Sequence edits in a minibinder against an EVE domain-containing protein

The target is an EVE domain-containing protein from Lactobacillales, or a domain of it: MNYWIIPSNPKFYNTKDAFKDLKVVQWQQGRTKSIEIGDIIFIYEGGENQSIIIKSEVIDKDIERHFIDDEPYYVGQQTFNAPWMTLLLIKKYPDNLITFDSLKAVGVKGNIQSPRRIDQKIITQLNL

The starting binder has 63 residues: MIDFEALDIENFTRSELKRVFRAFFREVDEDGADGVPSEEDRRRVRRFVRRIRRVYQRRFGFA

Computed backbone of the complex, before any changes:
Amino acid sequence: MNYWIIPSNPKFYNTKDAFKDLKVVQWQQGRTKSIEIGDIIFIYEGGENQSIIIKSEVIDKDIERHFIDDEPYYVGQQTFNAPWMTLLLIKKYPDNLITFDSLKAVGVKGNIQSPRRIDQKIITQLNL
Amino acid sequence: MIDFEALDIENFTRSELKRVFRAFFREVDEDGADGVPSEEDRRRVRRFVRRIRRVYQRRFGFA
Repeated sequence: MNYWIIPSNPKFYNTKDAFKDLKVVQWQQGRTKSIEIGDIIFIYEGGENQSIIIKSEVIDKDIERHFIDDEPYYVGQQTFNAPWMTLLLIKKYPDNLITFDSLKAVGVKGNIQSPRRIDQKIITQLNL
Repeated sequence: MIDFEALDIENFTRSELKRVFRAFFREVDEDGADGVPSEEDRRRVRRFVRRIRRVYQRRFGFA
């Protein structure tokens, strides 16, 4: 089991409302093949918030067709590419609790612009 | 309360599967605290989502 941080941009997808209403979302995997079922995904909201908002579990992956009806949560026009993974809500975090600054303080380096594996030590230190 | 595990979903249309999926999650939301599913409800979700995916894969050609 691995832990990941994945950025989300609220200008393109209303992640908070999707998880609130549906409990699961389908997320584009991109070219990442090292994410496995059972892994934990922390969703980091960029822009003004710059904090972790969601803890989720990968319950399915490598899905060719988008079948979850989350289109109402899209913001603006977007292009979608398979494959998809399915993320199940575990926990919600308040804005400005698990911030970018607190992630840097425990060893996360650089900006969070793409999926990144994080050490279990960081999970323990931030009580994630 | 609908018994979602007893529903015969094998012959549902895509539209019917979407509606059943939303109805299931509305029921989970009503049982949860602060909009977060309990550990028991997460187990129900894994089983139900896996069932729905299997129907999609068999009938609509997941690759």

All structures and outcomes here come from computed predictions of the interface, not from measurements.

The first variant, R42H with F62R, is predicted to impair binding relative to the starting design, which remains the template for further edits. In binder helix 2, His42 keeps the packing of Arg42 against target Leu88 and Ile90 and adds a hydrogen bond to the Leu89 backbone. Near the binder's C-terminus, Arg62 forms a new salt bridge with target Glu64. The added contacts do not explain the decline, though the lost charge at 42 might.

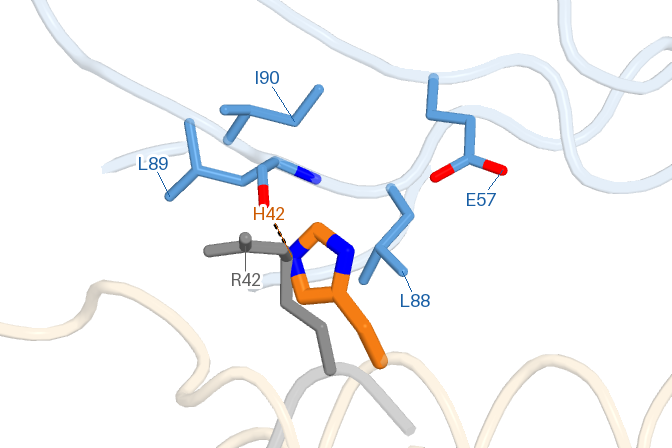
R42H beside target Glu57, Leu88, Leu89 and Ile90, with the old side chain gray, the new one orange and target residues blue. These views use one predicted model apiece and draw its polar contacts as dashes; the text goes by what most predictions agree on, which may be fewer bonds.

D34N with F62Y leaves predicted binding about the same. In the loop between the binder's helices, Asp34 makes a backbone hydrogen bond to target Lys92, which Asn34 only grazes. Neither aromatic residue at 62 engages the target steadily.

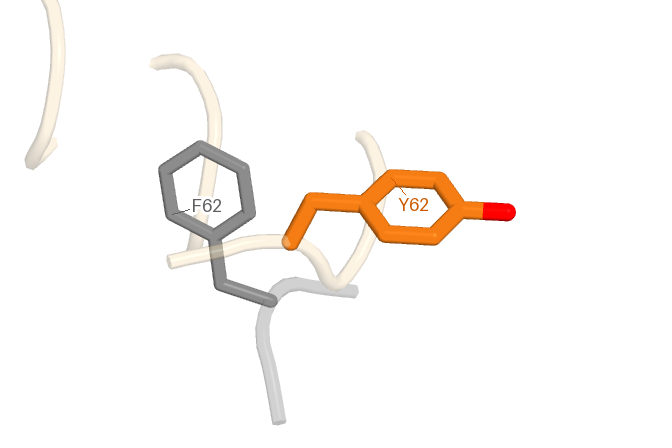
F62Y, with the old binder overlaid on the new pose and no target residue close enough to draw.

F21Y with F62P also has little predicted effect. The ring at 21, in binder helix 1, trades target Phe67 for Ile68, one hydrophobic partner for another, and Pro62 rests against target Glu64.

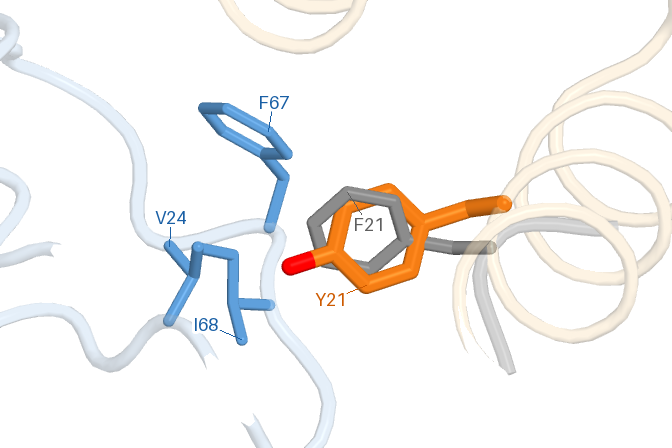
F21Y near target Val24, Phe67 and Ile68.

The R42Y and R46Q variant is less likely to bind, by the model, and cannot be placed reliably on the target. In the template, these helix 2 arginines lie against target Leu88, Ile90 and Ile59, and Arg46 pairs with Glu57. Removing both charges near this acidic residue may be the cause.

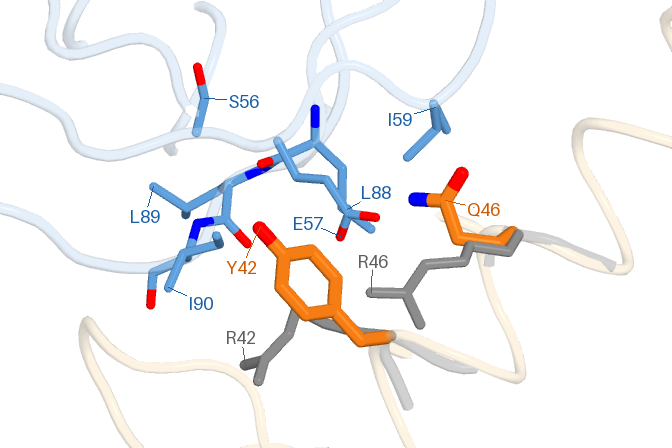
R42Y and R46Q overlaid on the earlier pose, near target Glu57, Ile59, Leu88 and Ile90.

D29N with D41E is predicted to improve binding and becomes the template. In helix 1, Asp29 scarcely reaches target Lys23, whereas Asn29 packs against Leu22 and hydrogen-bonds to the backbone of Lys23 and Val24. An amide can donate hydrogen bonds where a carboxylate cannot. Position 41 in helix 2 has no steady contact before or after, so Asn29 is the likelier contributor, although it is not tested alone.

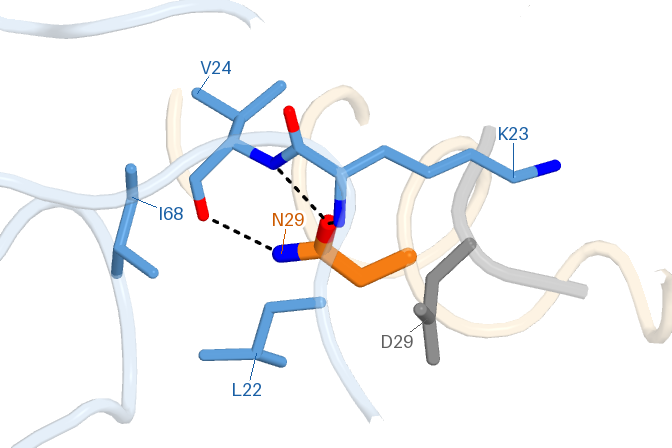
D29N near target Leu22, Lys23 and Val24, with the old binder overlaid on the new pose.

Together, K18R, N29Y and G35L are predicted to destabilize the complex greatly. Tyr29 lies against target Lys23 and Leu88 but lacks the backbone hydrogen bonds of Asn29. In helix 1, Arg18 loses the salt bridge of Lys18 to target Glu64 and most of its contact with Phe67, while loop residue Leu35 merely brushes target Ile90. The binder shifts, and its Arg26 separates from target Asp69.

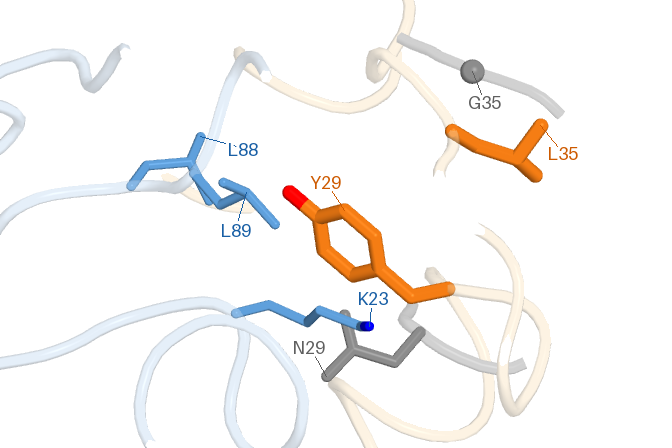
N29Y and G35L near target Lys23, Leu88 and Leu89, with the old binder overlaid on the new pose.

A variant carrying K18Y, G35R and A63Q is more likely to bind, by the model, and is the new template. Tyr18 gives up the salt bridge to target Glu64 but lays its ring against Arg65 and Phe67. Arg35 sits near the like charge of target Lys23, yet neighboring binder Asp34 gains a salt bridge to target Lys92 and packing against Lys20. Terminal Gln63 hardly reaches target Asp62. Aromatic packing and a better-seated loop are both plausible explanations.

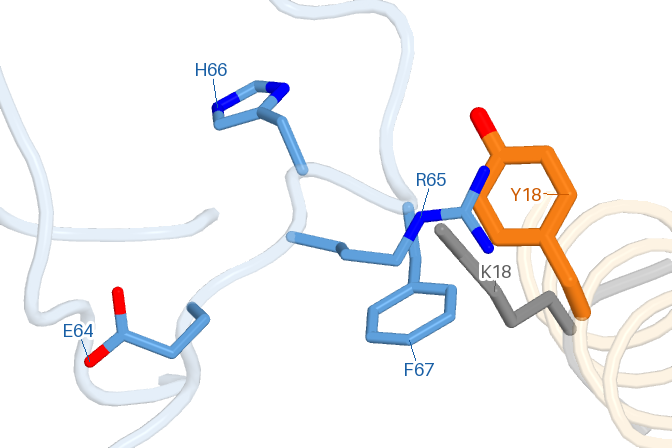
K18Y beside target Glu64, Arg65, His66 and Phe67.

R22N, V28Y and F62I are predicted to impair binding severely. In helix 1, Arg22 lies against target Phe67 and pairs with Asp69, while the shorter Asn22 offers only a hydrogen bond to the Phe67 backbone. Tyr28 extends the contact of Val28 from target Lys23 to Val24 and Leu88, and Ile62 stays clear. Lost packing at 22 or excess bulk at 28 could be responsible.

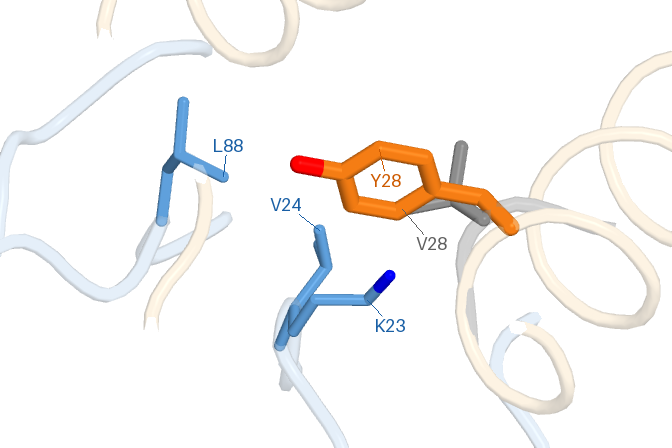
V28Y near target Lys23, Val24 and Leu88.

F21Y with D34G makes binding less likely in the model. Tyr21 keeps target Phe67 and adds hydrogen bonds to Asp60 and Thr86, but binder Phe25 loses target Phe67 and Ile68. Gly34 makes backbone hydrogen bonds yet cannot retain the Lys20 packing or Lys92 salt bridge. F21Y appeared earlier without penalty, which tentatively points to the glycine.

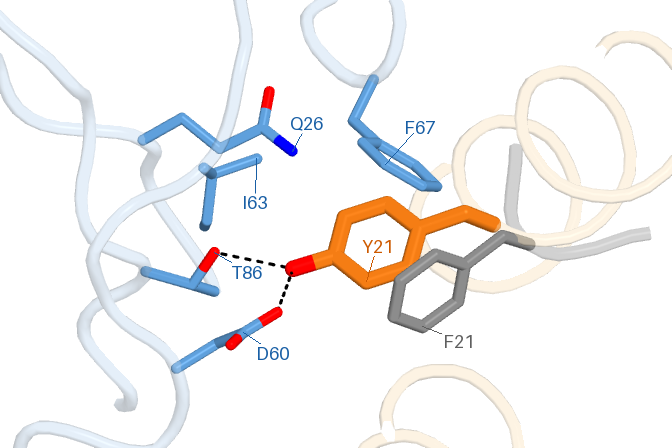
F21Y near target Asp60, Phe67 and Thr86.

R22K with R42H is predicted to destabilize the complex. Lys22 stays against target Phe67 but no longer pairs with Asp69. His42 again keeps target Leu88 and Ile90 and bonds to the Leu89 backbone, while binder Arg46 leaves target Ile59. The recurrence suggests that histidine suits 42 less well than arginine.

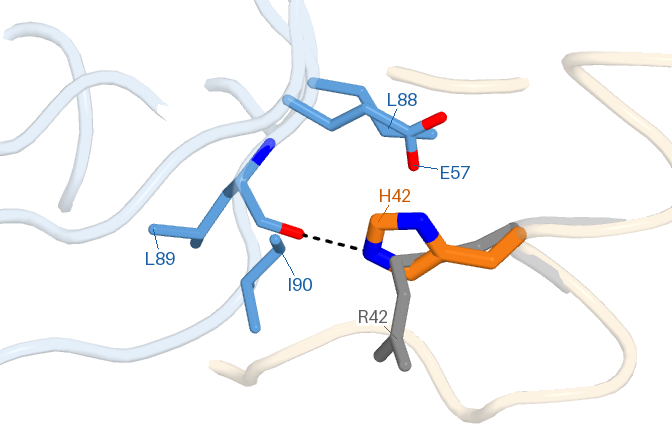
R42H near target Glu57, Leu88, Leu89 and Ile90.

With F21I and R22F, predicted binding is essentially unchanged. Both new hydrophobic side chains contact target Phe67, as the old residues did. The salt bridge from 22 to target Asp69 therefore seems dispensable, at least in this combination.

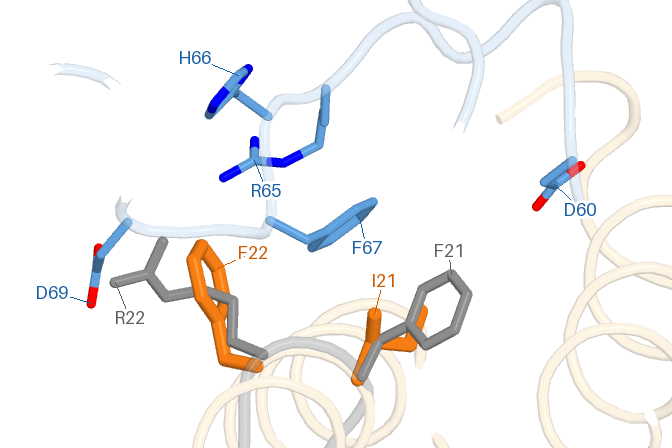
F21I and R22F near target Phe67 and Asp69.

The R35W and R42I variant is far less likely to bind, by the model. Ile42 preserves packing against target Leu88 and Ile90, so hydrophobic contact there does not appear sufficient. Trp35 only skims target Lys23. Binder Asp34 loses its Lys20 packing and Lys92 salt bridge, suggesting a disturbed loop.

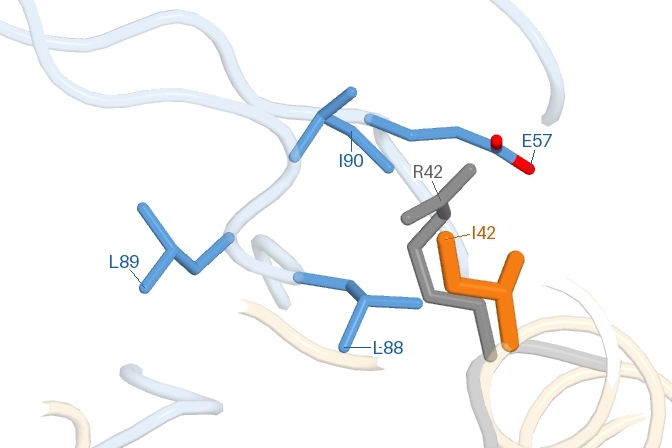
R42I near target Glu57, Leu88, Leu89 and Ile90.

Combining F25E, D31R and P37A is predicted to impair binding sharply, and no dependable pose emerges. Phe25 in helix 1 normally nestles among target Val24, Phe67, Ile68 and Thr86, a largely nonpolar site where a carboxylate is probably costly. The loop edits also replace Asp31, which pairs with target Lys23, and Pro37, which lies against Lys23 and Leu89.

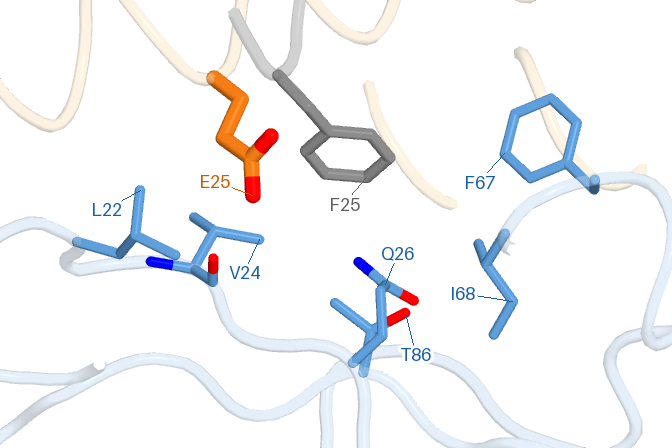
F25E among target Val24, Phe67, Ile68 and Thr86.

F21Y, F25L and P37L leave the predicted stability of the complex much as it was. The smaller Leu25 touches only target Val24 and Gln26, and Leu37 keeps Lys23 but not Leu89. Hydrogen bonds from binder Tyr21 to target Asp60 and Thr86, and from binder Tyr18 to target Glu64, may compensate.

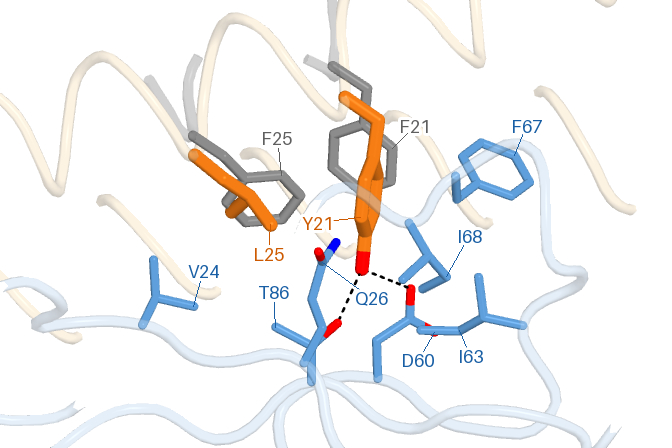
F25L and F21Y near target Val24, Gln26, Asp60, Phe67 and Thr86.

The F25N, D31E and R42K variant is about as likely to bind as the template, by the model, though in a shifted pose. Asn25 exchanges aromatic packing for smaller contacts and hydrogen bonds to target Asp69 and the Lys23 and Val24 backbone. Glu31 loses the salt bridge to target Lys23. Lys42 keeps target Leu88 and pairs with Glu57, consistent with a preference for positive charge at 42.

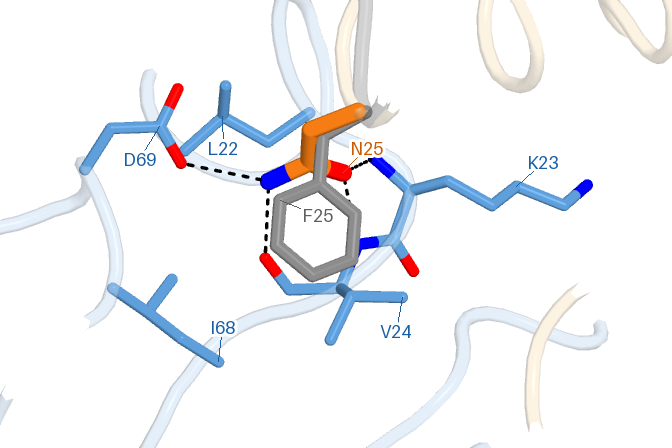
F25N near target Lys23, Val24 and Asp69, with the old binder overlaid on the new pose.

F25Y, V49A and Y56F produce no clear change in predicted binding. Tyr25 keeps target Val24, Phe67 and Ile68 and reaches Ile59. In helix 2, Ala49 largely withdraws from target Ile59 and Asp60, and Phe56 loses an already marginal contact with Phe67. The larger ring at 25 may offset the smaller residue at 49.

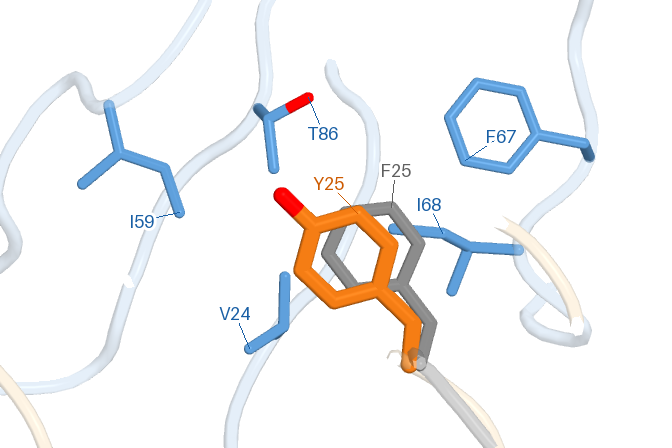
F25Y among target Val24, Ile59, Phe67 and Ile68.

R35K with P37I is predicted to destabilize the complex markedly. Lys35 makes little contact with target Lys23, and Ile37 keeps the proline's partners, Lys23 and Leu89. Nearby, binder Asp34 loses packing against target Lys20, and binder Val36 against target Lys92. The loop's shape may be altered, although leucine was tolerated at 37, so proline itself seems not to be required.

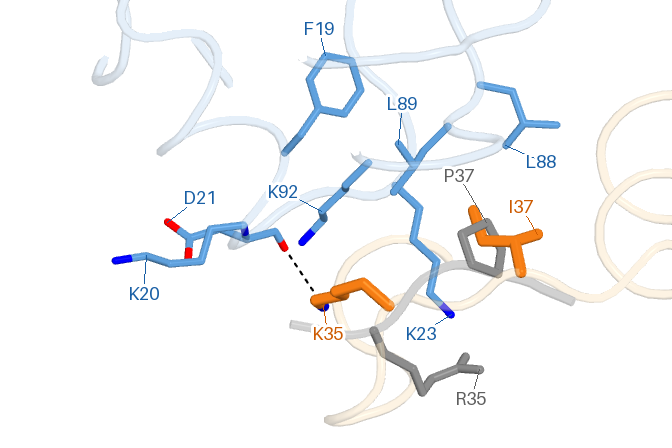
R35K and P37I near target Lys20, Lys23, Leu89 and Lys92.

Y18Q, R35L and R42E make binding much less likely in the model. Gln18 keeps target Arg65 but loses Phe67, Leu35 grazes target Lys23 and Leu89, and the salt bridge from binder Asp34 to target Lys92 breaks. Glu42 still lies against target Leu88 and Ile90 but brings negative charge near Glu57, which is probably unfavorable.

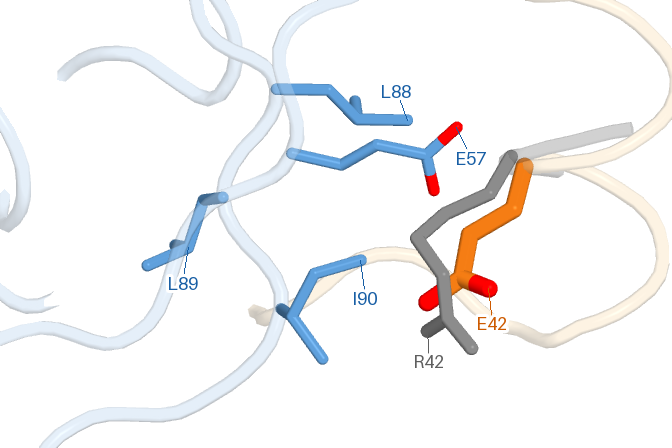
R42E near target Glu57, Leu88, Leu89 and Ile90.

The best design carries K18Y, D29N, G35R, D41E and A63Q, and is far more likely to bind than the starting design, by the model: MIDFEALDIENFTRSELYRVFRAFFREVNEDGADRVPSEEERRRVRRFVRRIRRVYQRRFGFQ

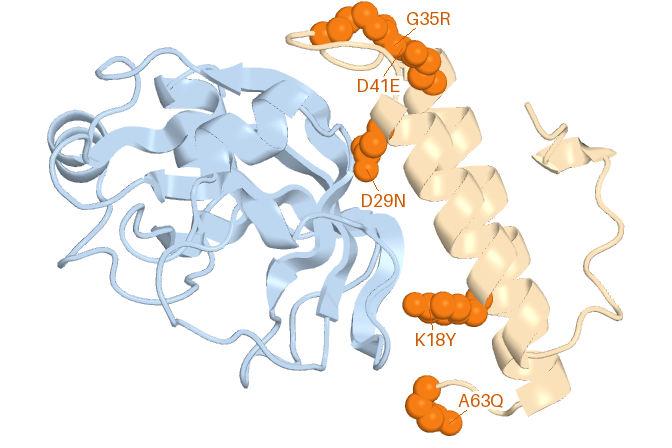
The final complex, with the target pale blue, the binder pale orange and side chains that differ from the start as orange spheres.

Every variant combines edits, so preferences at single positions are inferences. In binder helix 1, the predictions favor side chains that cover target Phe67: tyrosine at 18, an aromatic or aliphatic residue at 21, and arginine or phenylalanine at 22. Position 25 packs broadly when aromatic and tolerates other neutral residues, while asparagine at 29 suits the backbone of target Lys23 and Val24. In the loop, the predictions favor Asp34 paired with target Lys92, Pro37 against target Lys23 and Leu89, and Arg35, whose apparent value its own contacts do not explain. In helix 2, they favor long, positive side chains at 42, 46 and 53, which can lie across target Leu88, Ile90, Ile59 and Ile37 and complement Glu57 and Asp60. They weigh against neutral or acidic residues at 42, glutamate at 25, glycine at 34, tyrosine at 28 or 29 and replacement of Arg35, and show no benefit from added contacts at 62.